Designing a nanobody against GldH

The target is the gliding motility lipoprotein GldH from Mucilaginibacter pallidiroseus.

Target sequence: MQGCTDPSMVIDDSREVSNHNWSYINRVKFDVKIDDTSKPYNLYLNLRVGGTYKYSNIFILLKQTSANKKKVATTRYEFKLANADGEWLGSGSGNLYSYQLPLRTKYKFPVAGTYHFEIEQNMRDNPLHDVSDVGLRVEKAQ

Starting nanobody, numbered sequentially rather than by an antibody scheme: DVQLQESGGGLVQAGGSLRLSCAASGSIDSFSMLGWWRQAPGKEREFVARIVDNEFKDLADSVKGRFTISIDSAENTLALQMNRLKPEDTAVYYCFAADDSEYWGQGTQVTVSS

Modelled complex:
Amino acid sequence: MQGCTDPSMVIDDSREVSNHNWSYINRVKFDVKIDDTSKPYNLYLNLRVGGTYKYSNIFILLKQTSANKKKVATTRYEFKLANADGEWLGSGSGNLYSYQLPLRTKYKFPVAGTYHFEIEQNMRDNPLHDVSDVGLRVEKAQ
Amino acid sequence: DVQLQESGGGLVQAGGSLRLSCAASGSIDSFSMLGWWRQAPGKEREFVARIVDNEFKDLADSVKGRFTISIDSAENTLALQMNRLKPEDTAVYYCFAADDSEYWGQGTQVTVSS
Repeated sequence: MQGCTDPSMVIDDSREVSNHNWSYINRVKFDVKIDDTSKPYNLYLNLRVGGTYKYSNIFILLKQTSANKKKVATTRYEFKLANADGEWLGSGSGNLYSYQLPLRTKYKFPVAGTYHFEIEQNMRDNPLHDVSDVGLRVEKAQ
Repeated sequence: DVQLQESGGGLVQAGGSLRLSCAASGSIDSFSMLGWWRQAPGKEREFVARIVDNEFKDLADSVKGRFTISIDSAENTLALQMNRLKPEDTAVYYCFAADDSEYWGQGTQVTVSS
């Protein structure tokens, strides 16, 4: 029970990608309640890929819809997953490598409410093979 | 369901130009991704160009500077302007659209003769 009272964490969730093949239409969706707009927040992409993942990078789209649904923001991010020598930069071993990659740092939400987030793969392959899990972490920033 | 229909393919000499169009039965502005893929004989279908959320345009390295992708909202079409065509551009070109589902057109043949 002690770990469940972390006041900085708002959400830290991941969803397994069906058959580890991530299609464009399989947007990973989260609703995030923001009660305190006086504090900044850090947003991270949670990602797990297998060791046969084809690329050294990944492009994703983060789509953010405010509680009143009047404002939708879409941002494209590129993350390096392996160095030039082909070594994975994620933590783990064997068949899976885990990443927690910064999307927004010290971000201030303009209004309180429930925000809708969608995460979409934006690589040129469809489906994108060997992606195990996709998720979102939101925490209050220090 | 959305239906996509390509037009504008044909035979052209190297160095020439073609303009492909893709008509949609639904509103073309409603898709989160619109694009063109192509397939040459004996090869896998490959990416050519796309527009993501009516904002981000991507082109394959092999066509950058030669091809332009655009949306004509008034005509409800996606267009691919292909300039300085090379024999290597010979392929069937497919229109692609995605929102909550993925839609493909039937393809239009582009043949570039030397």

Every structure and outcome below is a computational prediction, and none has been checked in the laboratory.

1. The starting nanobody is the first template, the design that a candidate is made from and compared with. What does Asp58Tyr, in its CDR2, do?

Prediction: The mutation is expected to hurt greatly. Asp58 forms a salt bridge with target Arg76, and with tyrosine there, the complex cannot be modelled with confidence. A bulky, neutral ring is probably a poor substitute for a small carboxylate facing a positive charge. The template keeps Asp58.

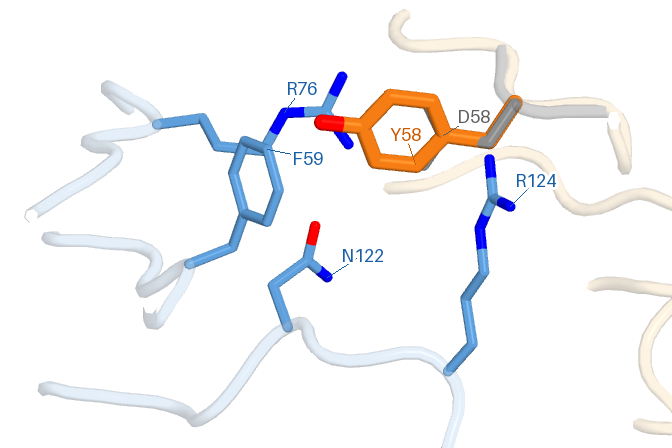
Asp58Tyr is overlaid on the template's pose near target Arg76, Asn122 and Arg124, with the old side chain gray, the new one orange and target residues blue. Only one of the repeated predictions is pictured each time, with dashes for its possible hydrogen bonds; the discussion ignores those that don't recur across predictions.

2. How does Asp100Tyr, in CDR3, fare?

Prediction: It is expected to hurt. Binder Asp100 pairs with Arg27 in a target loop, and the tyrosine candidate has no dependable placement on the target. Tyrosine can hydrogen-bond but offers no negative charge, so the loss of the salt bridge is a likely cause. Asp100 stays.

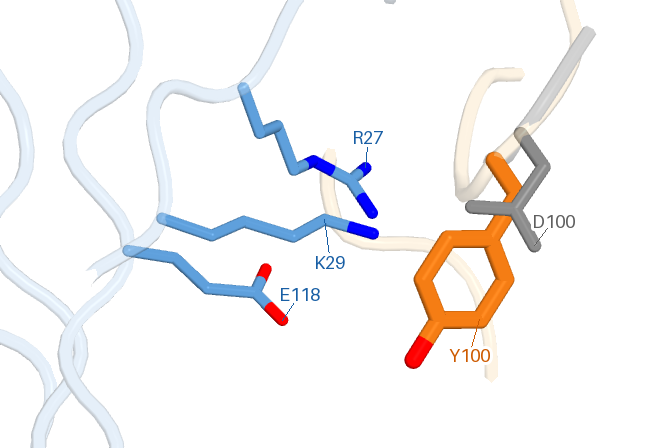
Asp100Tyr is shown with target Arg27, Lys29 and Glu118.

3. What follows from Phe96Leu, at the base of CDR3?

Prediction: This should hurt badly. Binder Phe96 rests against target Tyr24, whereas the leucine version yields no convincing complex. Both side chains are hydrophobic, which suggests that the size or flat face of the ring matters next to the tyrosine. The mutation is dropped.

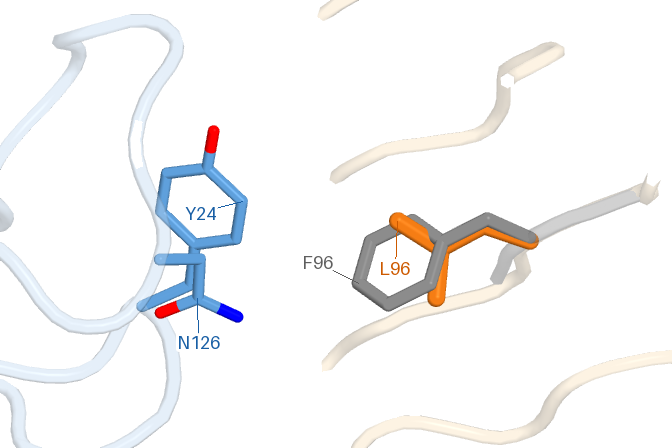
Phe96Leu is laid onto the template's pose beside target Tyr24 and Asn126.

4. What is the effect of Arg50Gly in CDR2?

Prediction: It is expected to hurt severely. Binder Arg50 hydrogen-bonds to target Tyr24 and Asn122 and to the backbone of Asn122 and Met123, while also lying against Asn122. With glycine, the binding geometry becomes uncertain. Although Arg50 sits near the like charges of target Arg76 and Arg124, its hydrogen bonds appear to outweigh any repulsion. The template is unchanged.

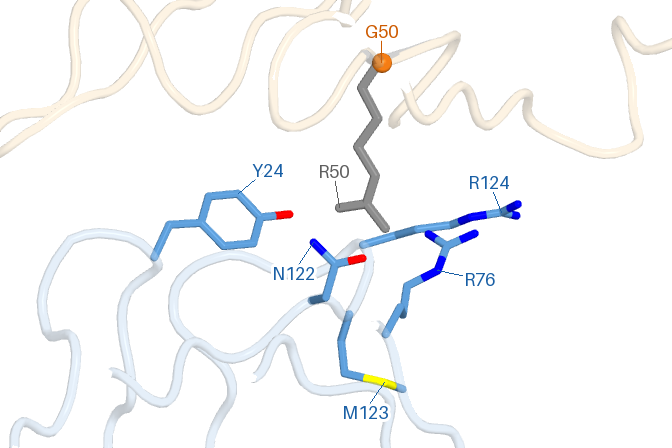
Arg50Gly is superimposed on the template's pose among target Tyr24, Arg76, Asn122, Met123 and Arg124.

5. Does Met33Gln, in CDR1, change the picture?

Prediction: The change is expected to hurt. Met33 is another binder side chain nestled against target Tyr24, and the glutamine candidate cannot be positioned reliably. Glutamine has a similar length but ends in a polar amide, which probably suits the aromatic surface less well than methionine's nonpolar thioether. Met33 is retained.

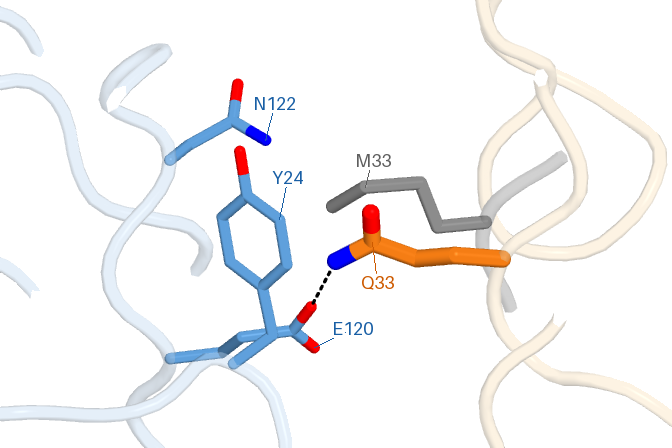
Met33Gln appears with target Tyr24, Glu120 and Asn122.

6. What happens when Glu55Asp in CDR2 is combined with Asp100Ala and Ser101Leu in CDR3?

Prediction: Together they are expected to hurt. In the template, Glu55 only grazes target Thr74, Ser101 only grazes target Ile25, and Asp100 makes its salt bridge to target Arg27. No trustworthy arrangement emerges for the candidate. Losing that charge pair would fit candidate 2, but the three effects cannot be separated. None is carried forward.

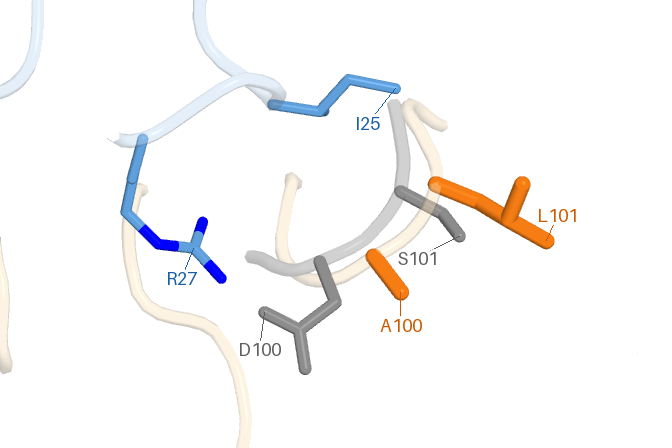
Asp100Ala and Ser101Leu are shown near target Ile25 and Arg27.

7. How do Phe56Met and Leu59Arg in CDR2 fare alongside Phe96Met in CDR3?

Prediction: This set should hurt greatly. Binder Phe56 lies on Leu61 and Arg76 in the target's strands, Phe96 meets target Tyr24, and Leu59 has a backbone hydrogen bond with target Arg124. The candidate's position on the target is unresolved. It trades two rigid rings for flexible chains and may bring a positive charge close to Arg124, any of which could contribute. The template stands.

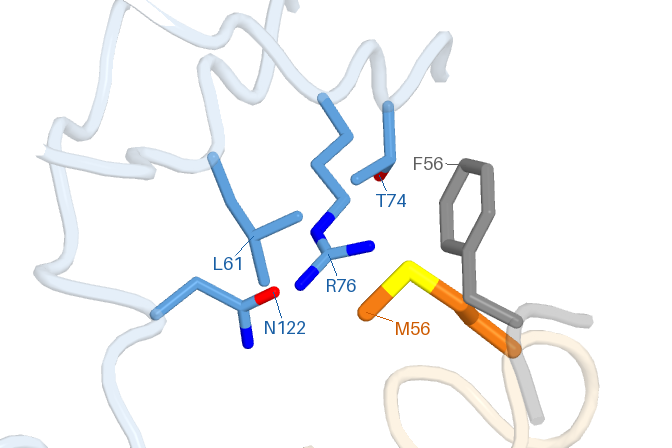
Phe56Met is drawn with target Leu61, Thr74, Arg76 and Asn122.

8. What does Lys57Thr, in CDR2, do?

Prediction: It is expected to help. Neither lysine nor threonine makes a lasting contact with the target, but elsewhere binder Asp99 gains a salt bridge with target Arg27. The effect therefore seems indirect. Threonine might steady the local backbone, or removing a positive charge might ease the approach to an arginine-rich surface, though the contacts establish neither. This candidate becomes the template.

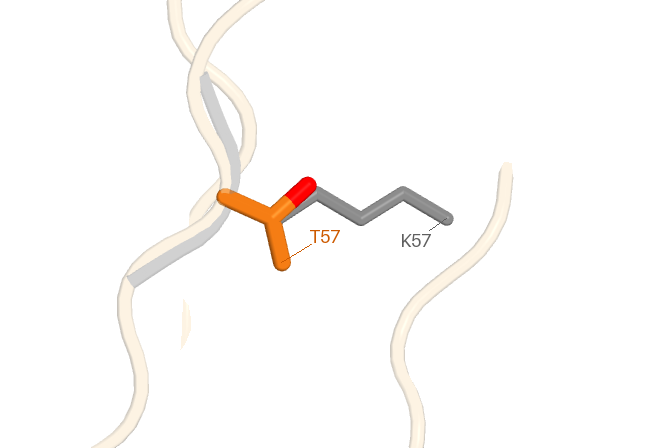
Lys57Thr is shown with no target residue close enough to be drawn.

9. What comes of Ala98Met in CDR3?

Prediction: The mutation is expected to help greatly. Alanine scarcely reaches target Ile25, whereas methionine settles against both Ile25 and Tyr24. A longer, flexible, nonpolar side chain probably fills space that the methyl group leaves open. Binder Asp99 loses its salt bridge to target Arg27, so the added packing appears to be worth more than that pairing. Met98 joins Thr57 in the template.

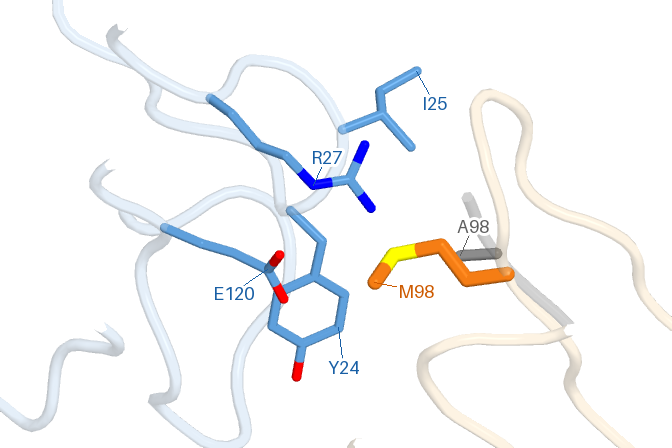
Ala98Met is shown with target Tyr24, Ile25, Arg27 and Glu120.

10. How does the template respond to Leu59Asp in CDR2?

Prediction: This is expected to hurt. In the current template, Leu59 only brushes target Arg124, while Asp59 makes a backbone hydrogen bond with it. The contacts do not explain the result. Such a bond needs no particular side chain, and the new carboxylate gains no salt bridge despite the nearby arginine. Leu59 remains.

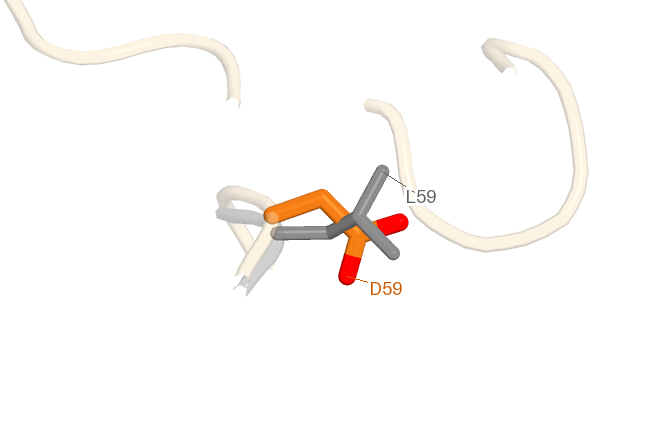
Leu59Asp is shown without target residues, as none lies near enough to be drawn.

11. What is the effect of Phe56Gln in CDR2?

Prediction: It should hurt severely. Binder Phe56 covers target Leu61 and Arg76, and with glutamine, no credible docked structure is found. An aromatic ring can lie on both a leucine and the long side chain of an arginine, a role that a narrower, polar amide probably fills poorly. The mutation is set aside.

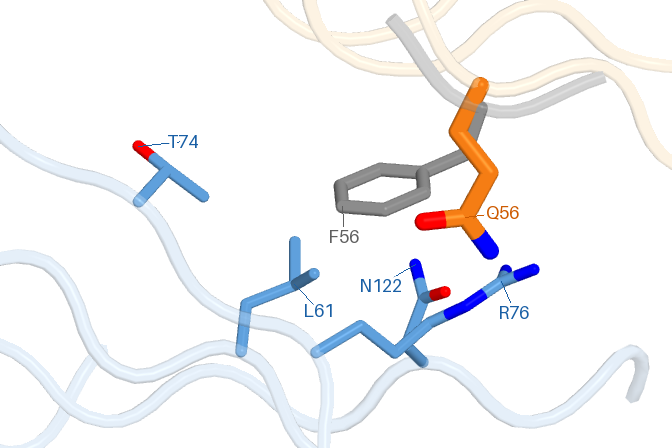
Phe56Gln is overlaid on the template's pose beside target Leu61, Thr74, Arg76 and Asn122.

12. And what of Phe56Leu at the same position?

Prediction: Leucine is expected to hurt, though less than glutamine. It still touches target Arg76 but no longer reaches Leu61. Elsewhere, binder Asp53 gains a hydrogen bond to target Thr74, binder Asp58 gains a salt bridge to target Arg124, and binder Arg50 is no longer close to that arginine's like charge. These seemingly favorable shifts do not compensate, which suggests that broad nonpolar coverage matters more here. The template keeps Phe56.

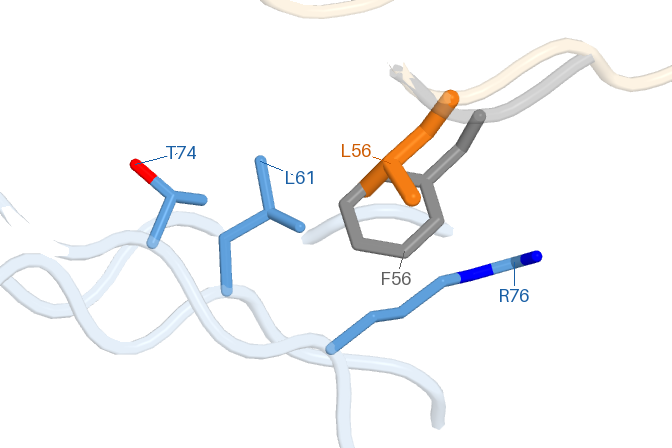
Phe56Leu appears with target Leu61, Thr74 and Arg76.

13. What results from Asp53Ala and Phe56Trp in CDR2, together with Asp99Asn in CDR3?

Prediction: The combination is expected to help. Trp56 keeps the contacts with target Leu61 and Arg76 and extends over Thr74 and Thr75. Ala53 gives up aspartate's salt bridge to target Lys63, while Asn99 preserves the backbone hydrogen bond with target Arg27. In addition, binder Val52 comes to rest on target Asn122, and binder Ser32 loses its hydrogen bond to Arg27. A benefit from the larger ring would fit candidates 11 and 12, but no mutation here is tried alone, so the credit belongs to the set. All three enter the template.

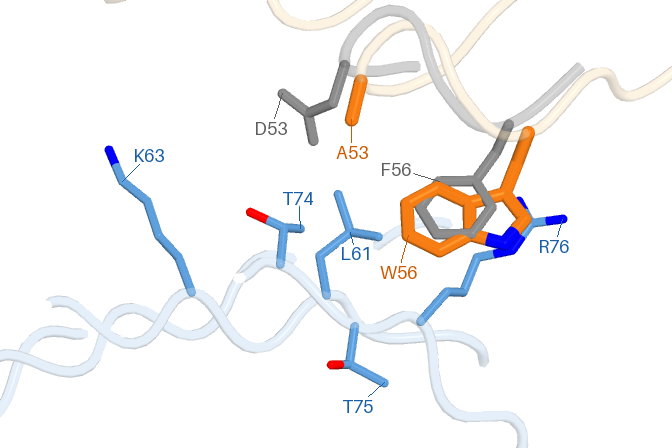
Phe56Trp and Asp53Ala are shown with target Leu61, Lys63, Thr74, Thr75 and Arg76.

14. How does Asp58Ser in CDR2 fare with Asn99Phe and Asp100Asn in CDR3?

Prediction: These are expected to hurt badly. Binder Asp58 and Asp100 form salt bridges with target Arg76 and Arg27 respectively, and Asn99 has its backbone hydrogen bond with Arg27. The modelled complex is no longer reliable. Neutralizing both acids is a plausible cause, in line with candidates 1 and 2, although the bulky Phe99 may share the blame. None is adopted.

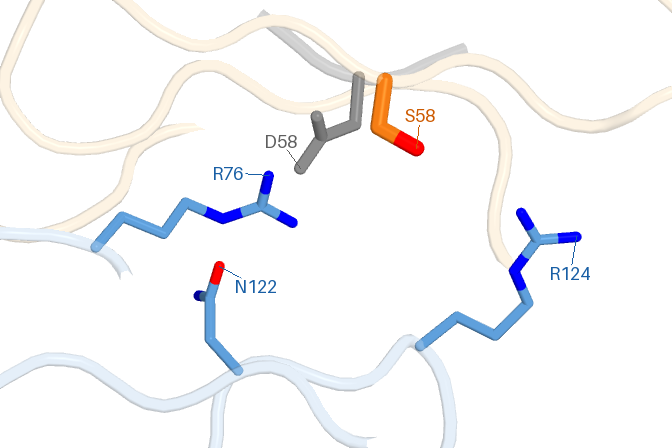
Asp58Ser is drawn with target Arg76, Asn122 and Arg124.

15. What do Arg50Leu and Leu59Glu in CDR2 do when paired with Ser101Trp in CDR3?

Prediction: The three should hurt greatly. In the template, Arg50 hydrogen-bonds to target Tyr24, Asn122 and Met123, Leu59 has a backbone hydrogen bond with target Arg124, and Ser101 lightly touches target Ile25. The candidate has no well-defined place on the target. Like glycine, leucine cannot supply arginine's side-chain hydrogen bonds, but the other two mutations may also contribute. The template stays as it is.

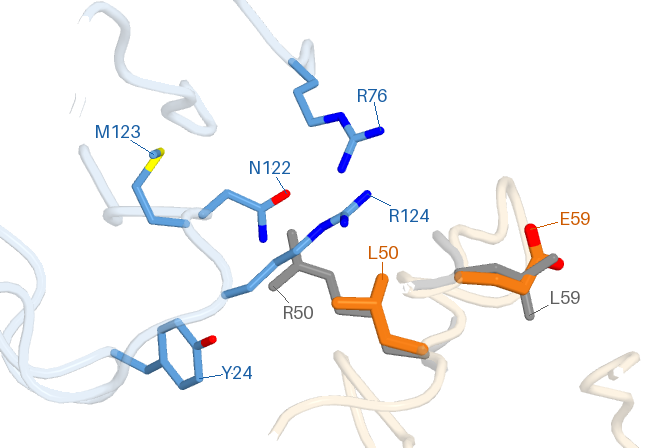
Arg50Leu and Leu59Glu are laid onto the template's pose near target Tyr24, Arg76, Asn122, Met123 and Arg124.

The best design overall is candidate 13, which carries Asp53Ala, Phe56Trp, Lys57Thr, Ala98Met and Asp99Asn. It is predicted to be far better than the starting nanobody, and its interface is modelled with confidence.

Final sequence: DVQLQESGGGLVQAGGSLRLSCAASGSIDSFSMLGWWRQAPGKEREFVARIVANEWTDLADSVKGRFTISIDSAENTLALQMNRLKPEDTAVYYCFAMNDSEYWGQGTQVTVSS

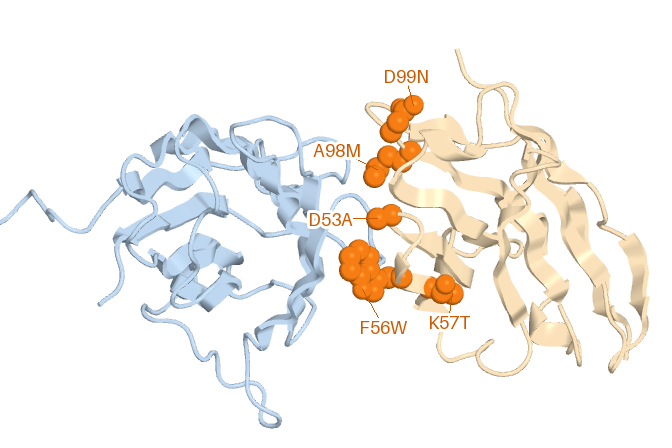
The whole final complex shows the target in pale blue and the binder in pale orange, with side chains that differ from the start as orange spheres.

For this target, the predictions favor nonpolar packing in two places. Around the loop bearing target Tyr24 and Ile25, they favor methionine at binder positions 33 and 98 and phenylalanine at 96. Over the strands bearing target Leu61 and Arg76, they favor a large aromatic at binder position 56, which is tryptophan in the best design.

They also favor specific polar partners: binder Arg50 for hydrogen bonds to target Tyr24, Asn122 and Met123, binder Asp58 opposite target Arg76, and binder Asp100 opposite target Arg27. Away from direct contact, threonine is preferred to lysine at binder position 57.

The changes to avoid are removing Arg50, neutralizing Asp58 or Asp100, shrinking the rings at 56 or 96, and placing a polar amide at 33 or 56. Adding acid simply because the target displays arginines is not favored either: aspartate at binder position 59 is expected to hurt, and the best design does without the acids at 53 and 99.